The starting design was a 72-residue minibinder that rested three helices and a long loop against a largely β-stranded surface of its target, a DUF2147 domain-containing protein from Bacteroidota.

Target sequence: MVHKVFFICFLIGSVMQGYGQDDRVLGLWKTIDDNTGEAKSIVEIYTQNDKVYGKIVAILNPDDRDKTCIYCEGDEKGQPLIGLDIIKNMQWDDDRYEDGTIFDPEKGKTYNAKLWVDEQDADVLKVRGYIAFLFRTQEWQRHK

Starting sequence: QDDEDAEELKEIYENSDSPEELKAAVLDAFSMGFGPGDIHVSGAPNDEDEVSPEELAEALKEYLEKWEEENQ

Predicted starting complex, target first:
Amino acid sequence: MVHKVFFICFLIGSVMQGYGQDDRVLGLWKTIDDNTGEAKSIVEIYTQNDKVYGKIVAILNPDDRDKTCIYCEGDEKGQPLIGLDIIKNMQWDDDRYEDGTIFDPEKGKTYNAKLWVDEQDADVLKVRGYIAFLFRTQEWQRHK
Amino acid sequence: QDDEDAEELKEIYENSDSPEELKAAVLDAFSMGFGPGDIHVSGAPNDEDEVSPEELAEALKEYLEKWEEENQ
Repeated sequence: MVHKVFFICFLIGSVMQGYGQDDRVLGLWKTIDDNTGEAKSIVEIYTQNDKVYGKIVAILNPDDRDKTCIYCEGDEKGQPLIGLDIIKNMQWDDDRYEDGTIFDPEKGKTYNAKLWVDEQDADVLKVRGYIAFLFRTQEWQRHK
Repeated sequence: QDDEDAEELKEIYENSDSPEELKAAVLDAFSMGFGPGDIHVSGAPNDEDEVSPEELAEALKEYLEKWEEENQ
């Protein structure tokens, strides 16, 4: 009788924590070369298993297109940079994606990361990397 | 990851002879794939503001002292 309604309310309250997303992060983004200020690569940001990832889908300098990941570990070692996931395991928390990582295949360094669409410009993606308590933030530009 | 970051920052701190050299070395550790930008201290009251070389040196010293106490 009344007992079934009580169970439903309890379970709903338990599940809602930590869920959410911002689909504006998804799609193609141009990364910027530090030295030239020009687009360096195109990264596709996508969802898998309720987390956000980013893979290199193009490298704009023809001389670099055949480069491989010499600093990667496991199955990714020695594989082409194109197709490599450099953003992994990002999870939405309140106002940005966090708790994931970004990897720089040129240095072989992994950074704890946050990423979010800029509050003022939906064509700008903020990509923040940490070394311990220190951070820097990049701006990637929407491609297309 | 936290211990690898702390060991890297410790080496940078110990090998820098001035706050300016320290900031330059930390920027180099962030240099690949990140465009123009400045170093910020997470959790500071003004963490949207660029950190000065002197502020960075003080914050890093404090961080490393705490990390060493926790790791013996």

All complexes described here were modelled, and the binding outcomes are predictions drawn from them rather than measurements. The binder's first helix lay against target Lys109 and Ile131, and its second reached Tyr111. The long loop ran along target residues Phe133 to Arg136, forming hydrogen bonds through its backbone, while the third helix covered target Phe133 and Leu134.

## Candidate 1: Glu8Ala

Glu8Ala removed a first-helix carboxylate that formed a salt bridge with target Lys109. The replacement was predicted to be harmless but no improvement, so the start remained the running best. Ala8 made no lasting contact. Binder Asp5 also paired with that lysine, which may have cushioned the change.

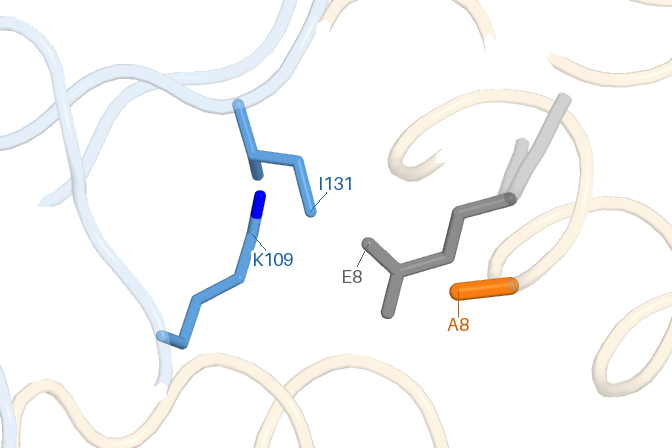
Glu8Ala beside target Lys109 and Ile131, with the old side chain gray, the new one orange and target residues blue. Only one of the repeated predictions is pictured each time, with dashes for its possible hydrogen bonds; only those that persist from model to model count as bonds in the text.

## Candidate 2: Gln1His and Phe30Tyr

Gln1His altered the terminal residue, hydrogen-bonded to the backbone of target Thr110, and Phe30Tyr added a hydroxyl to a second-helix ring nestled among target Tyr111, Ile131, Leu134 and their neighbours. The pair underperformed severely in silico and was dropped. The binder could not be placed reliably. A hydroxyl might suit that mostly nonpolar site poorly, but neither replacement was tested alone.

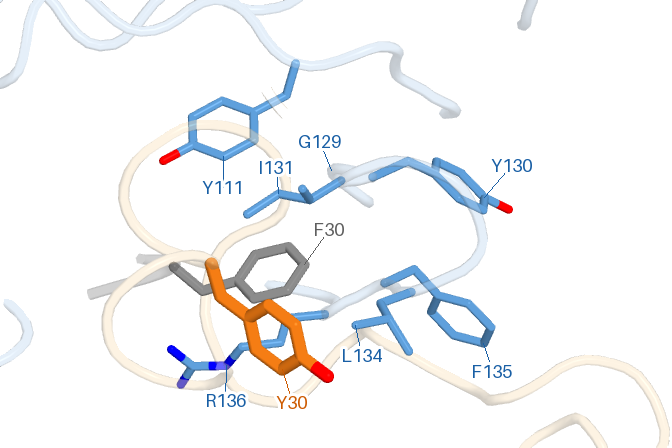
Phe30Tyr, laid onto the earlier design's pose, among target Tyr111, Ile131, Leu134 and Arg136.

## Candidate 3: Ile39Trp and Ala59Met

Ile39Trp enlarged a loop residue lying against target Leu134 and Arg136, while Ala59Met lengthened a third-helix residue touching target Phe133. The predicted effect was neutral, and neither was kept. Trp39 additionally reached target Tyr111, Ile131 and Phe135, and Met59 stayed on Phe133. Contacts lost by the first two helices may have offset these additions.

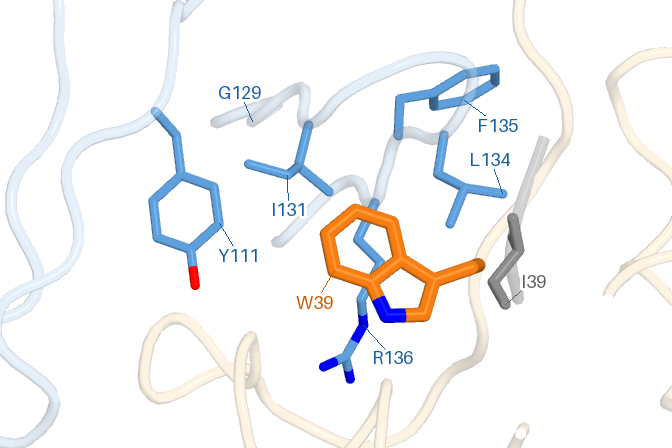
Ile39Trp with target Tyr111, Ile131, Leu134, Phe135 and Arg136.

## Candidate 4: Pro36Gly

Pro36Gly replaced a loop proline that only grazed target Asp34 and Arg136. This candidate was predicted to bind better and became the running best. The backbone of Gly36 now hydrogen-bonded to target Arg136 and that of Gly33 to target Asp104, although Gly35 lost its bond to target Asp34. Glycine's flexibility probably let the loop settle more favourably.

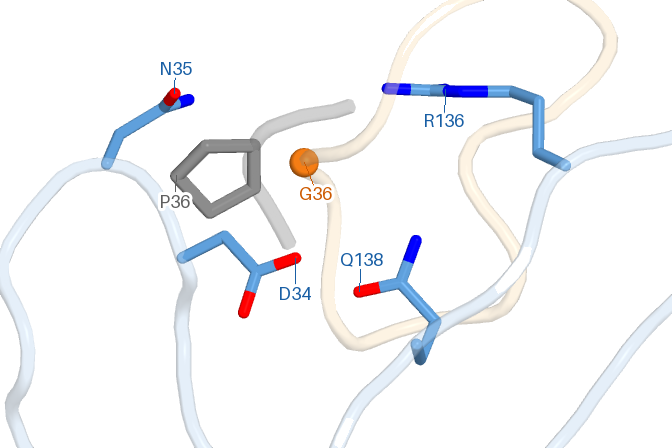
Pro36Gly near target Asp34, Asn35, Arg136 and Gln138.

## Candidate 5: Phe30Ala and Phe34Lys

Phe30Ala removed the ring seated among target Tyr111, Ile131 and Leu134, and Phe34Lys replaced a loop ring touching target Ile102 and Gln138. The result was a predicted gain, and both were carried forward. Ala30 touched only target Arg136 and Lys34 made glancing contacts, but binder Met32 reached target Ile102 and binder Ser31 bonded to target Lys107. Shedding bulk may have let the neighbouring residues fit better, though neither replacement could be credited separately.

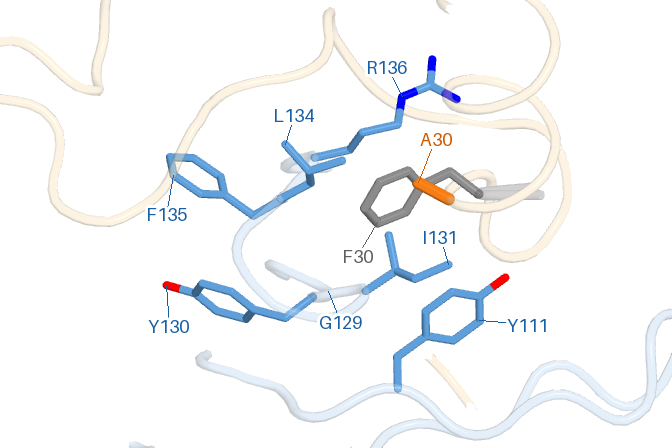
Phe30Ala among target Tyr111, Ile131, Leu134 and Arg136.

## Candidate 6: Asp38Lys

Asp38Lys reversed the charge of a loop residue that lightly brushed target Phe135 and Arg136. A large predicted loss ruled it out. Lys38 gained a backbone hydrogen bond to target Arg136, but binder Leu9, Met32 and Gly36 each lost a contact. A positive charge near that arginine may have been unfavourable, or the aspartate may have supported the loop's shape.

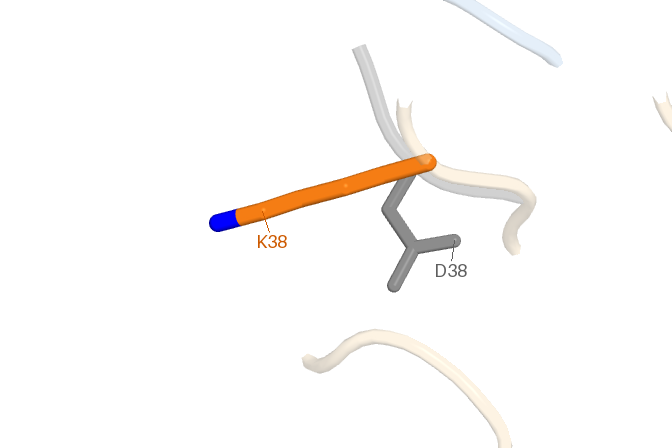
Asp38Lys, with no target residue close enough to be drawn.

## Candidate 7: Gln1His and Ala29Ile

Gln1His, at the contact with target Thr110, was combined with Ala29Ile, where the second helix's backbone bonded to target Tyr111. The combination was predicted to be harmful and was set aside. His1 had no stable partner, while Ile29 kept its bond and reached target Ile131. Binder Glu8 and Leu9 lost packing, suggesting crowding of the first helix, although the missing terminal bond could also have mattered.

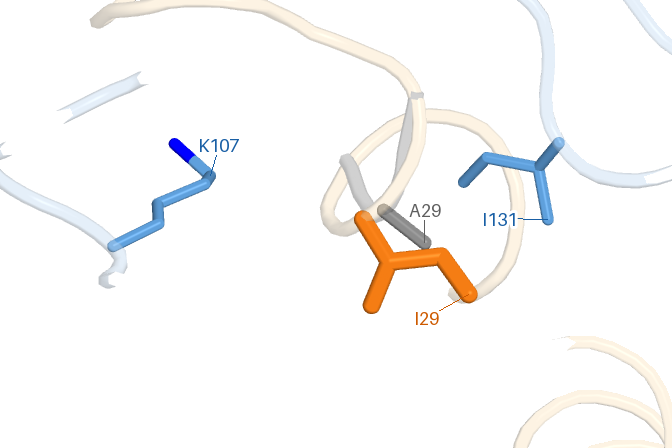
Ala29Ile beside target Lys107 and Ile131.

## Candidate 8: Gly36Pro and Ser42Tyr

Gly36Pro restored proline where the loop's backbone bonded to target Asp34 and Arg136. Ser42Tyr enlarged a loop residue that paired with the backbone of target Phe133 and touched Phe135. Predicted to bind far worse, the candidate was discarded. Tyr42 kept its contacts and added target Tyr130, but Pro36 lost its hydrogen bonds, and binder Gly33 and Gly37 each lost a bond too. This fitted the earlier preference for glycine without excluding a cost from tyrosine.

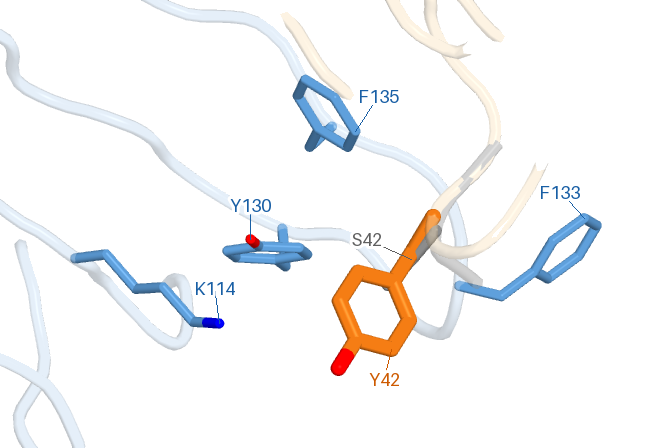
Ser42Tyr with target Lys114, Tyr130, Phe133 and Phe135.

## Candidate 9: Asp47Phe

Asp47Phe put an aromatic ring at a loop position resting on target Phe135. It underperformed the running best in silico and was not retained. Phe47 scarcely met the target's ring, so adjacent aromatics did not guarantee stacking. The small, charged aspartate may have better suited this stretch of loop.

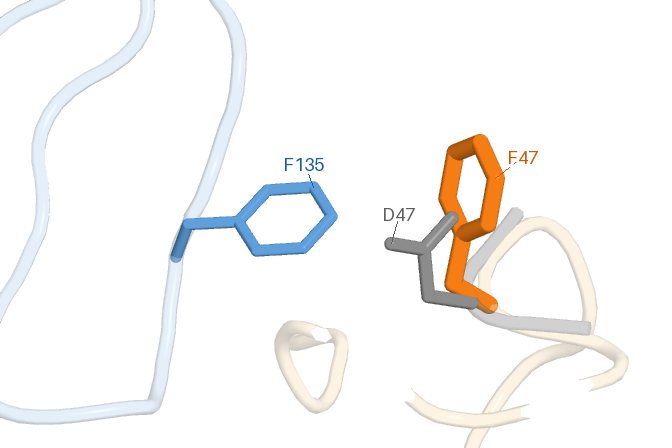
Asp47Phe next to target Phe135.

## Candidate 10: Glu8Ala and Gly37Glu

Glu8Ala trimmed a side chain now touching target Ile131 as well as Lys109, and Gly37Glu added one where the loop's backbone bonded to target Arg136 and Thr137. The predicted effect was negative, leaving the running best unchanged. Ala8 lost its contacts, while Glu37 kept the bonds but sat near target Glu139. Repulsion between these acids was a plausible cause, since Glu8Ala alone had been tolerated, albeit in the starting design.

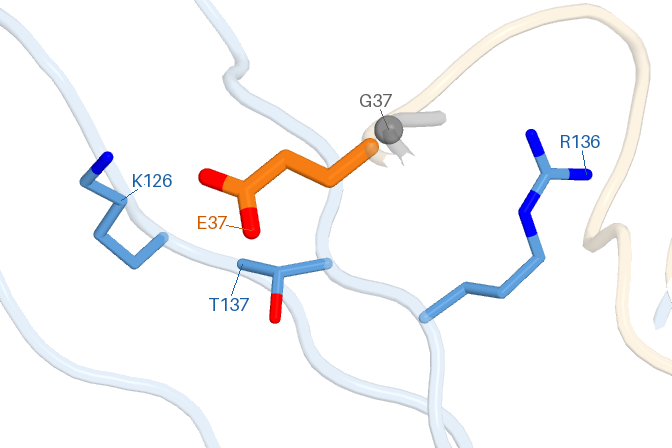
Gly37Glu near target Lys126, Arg136 and Thr137.

## Candidate 11: Ala29Tyr and Tyr63Lys

Ala29Tyr enlarged the residue bonded to target Tyr111, and Tyr63Lys replaced a third-helix ring covering target Ala132 and Phe133. Together they were predicted to be very harmful and were rejected. Tyr29 touched target Ile131 but lost the hydrogen bond, and Lys63 retained only Phe133. Binder Asp5 and Glu8 also lost interactions, again suggesting that bulk at position 29 disturbed the first helix, although the lysine may have contributed.

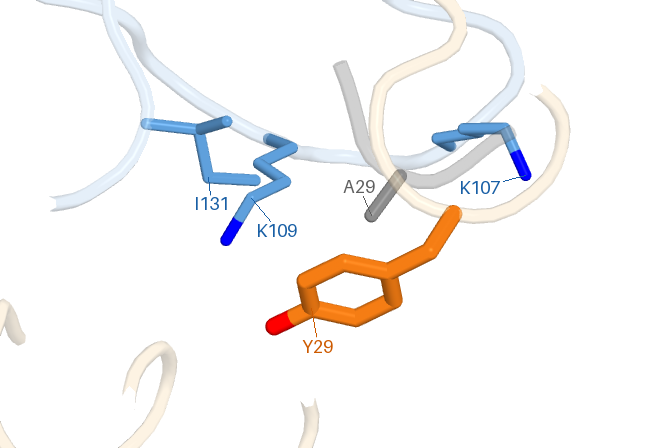
Ala29Tyr beside target Lys107, Lys109 and Ile131.

## Candidate 12: His40Trp

His40Trp enlarged a loop residue that lay against target Phe135 and paired with its backbone. The predicted loss was large, and histidine stayed. Trp40 preserved both interactions, but binder Gly37 lost its pairing with target Thr137, and binder Leu9 and Ile39 lost packing. Accommodating the larger ring may have pulled the neighbouring loop out of position.

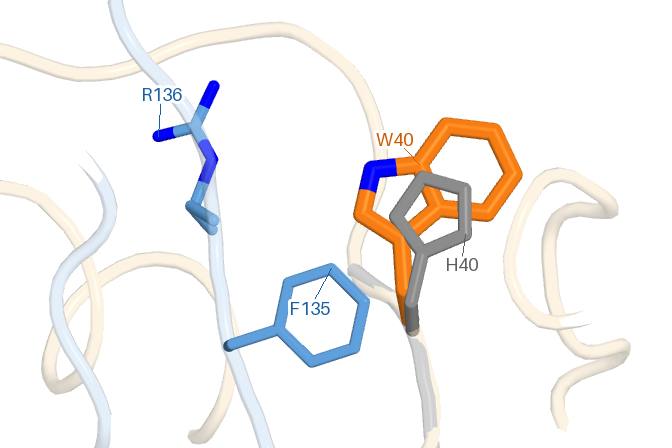
His40Trp with target Phe135 and Arg136.

## Candidate 13: Glu8Trp

Glu8Trp exchanged the acid contacting target Lys109 and Ile131 for a large aromatic group. This candidate was predicted to bind worse and was dropped. Trp8 touched both residues without the salt bridge. Because alanine had earlier been tolerated, the cost may have come from bulk, or from the bridge mattering more in this background.

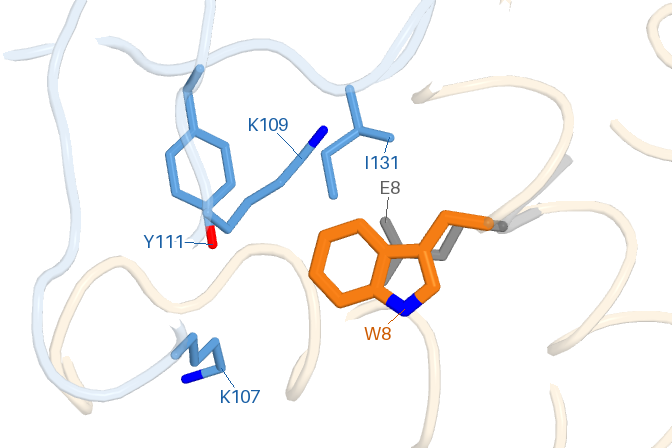
Glu8Trp among target Lys107, Lys109, Tyr111 and Ile131.

## Candidate 14: Lys34Phe and Ile39Leu

Lys34Phe returned a ring to a position skimming target Asp34, Lys40 and Glu106, while Ile39Leu reshaped a side chain lying on target Leu134, Phe135 and Arg136. The pair outperformed the running best in silico and took its place. Phe34 now settled against target Thr31, Lys40, Gln138 and Trp140, a largely different site from its original one, and paired with the backbone of target Asp34. Leu39 made only faint contact. The ring's new packing seemed the likelier explanation, though it was not tested separately.

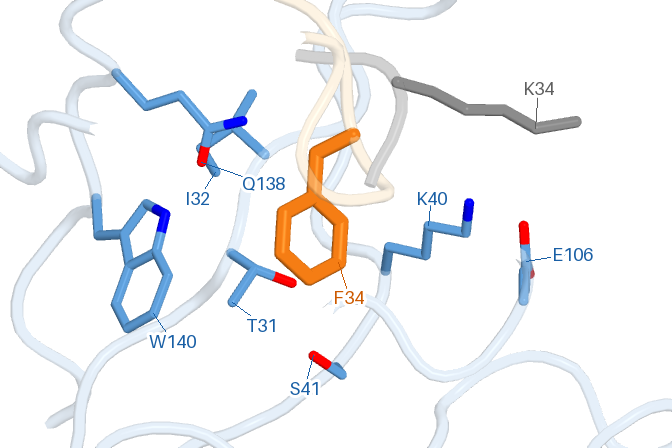
Lys34Phe among target Thr31, Lys40, Gln138 and Trp140.

## Candidate 15: Gly37Trp and Asp47Val

Gly37Trp replaced the glycine bonded to target Arg136, and Asp47Val changed a residue now only brushing target Phe135. Their predicted effect was strongly negative, and neither was kept. Neither new residue held a steady contact, and binder Ser31 and Phe34 lost backbone hydrogen bonds. Tryptophan may have rearranged the loop, although removing Asp47 had also been unfavourable before.

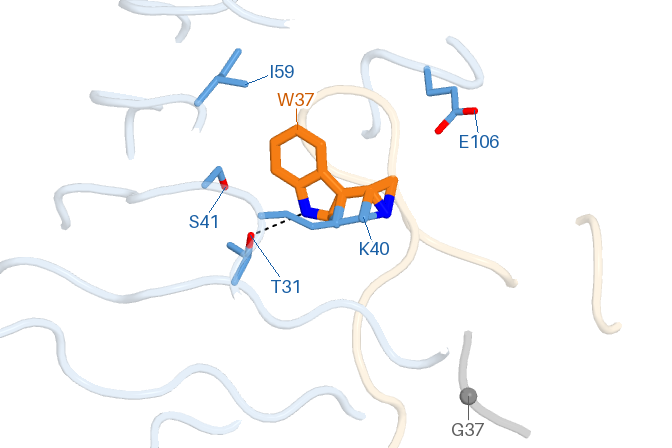
Gly37Trp, with the old binder laid onto the new pose, near target Thr31, Lys40, Ser41, Ile59 and Glu106.

## Candidate 16: Asp38Lys and Ala59Pro

Asp38Lys altered the acid loosely adjoining target Phe135 to Thr137, and Ala59Pro placed proline in the third helix against target Phe133. The outcome was a predicted loss, so the running best stood. Both positions kept their contacts, which offered little explanation, while interactions elsewhere were both gained and lost. Lysine had already been unfavourable alone, and proline may have strained the helix.

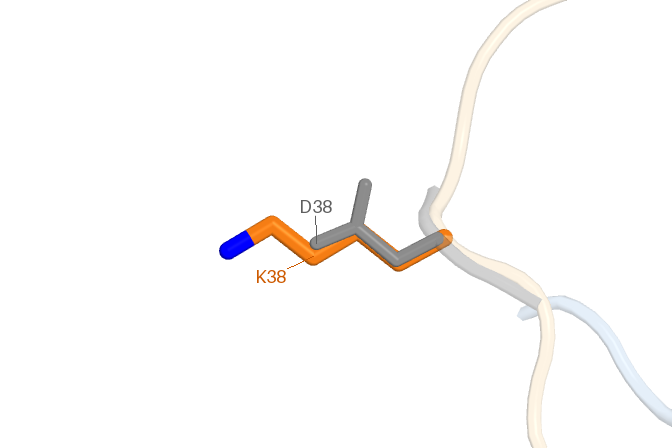
Asp38Lys, without any target residue near enough to appear.

## The overall best and the target's preferences

Candidate 14 was the overall best and was predicted to bind far better than the start. It differed by Phe30Ala, Pro36Gly and Ile39Leu, with position 34 back at phenylalanine.

Final sequence: QDDEDAEELKEIYENSDSPEELKAAVLDAASMGFGGGDLHVSGAPNDEDEVSPEELAEALKEYLEKWEEENQ

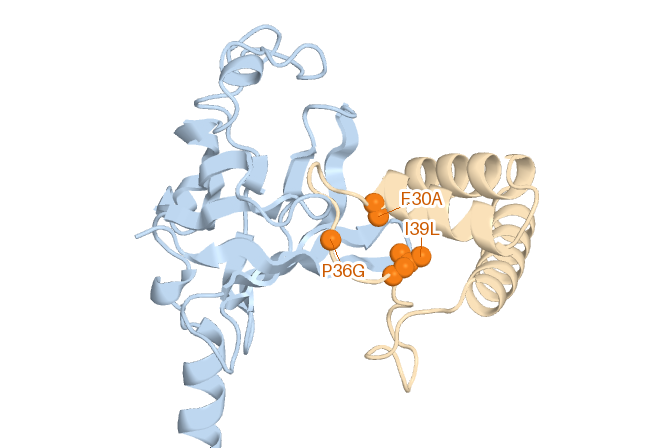
The whole final complex, with the target pale blue, the binder pale orange and side chains that differ from the start as orange spheres.

The predictions favoured a binder whose loop backbone followed the target closely, with flexible glycines at 36 and 37 bonding to target Arg136, and His40 and Ser42 pairing with target Phe135 and Phe133. Small residues at binder positions 29 and 30 accompanied extensive packing by Met32 and an aromatic ring at 34 against target Trp140. Around this core, the binder's acidic Asp5 and Glu8 met target Lys109, while its Leu9, Val41, Leu56, Ala59, Leu60 and Tyr63 covered the target's hydrophobic stretch from Ile131 to Leu134, although most of these were never varied.

The predictions also favoured keeping binder Asp38 and Asp47 despite their sparse contacts, and avoiding tryptophan at 8 or 40 and proline at 36. Paired replacements argued less directly against larger side chains at 29 and 37. On this target, added bulk was generally disfavoured wherever it cost the loop its backbone hydrogen bonds.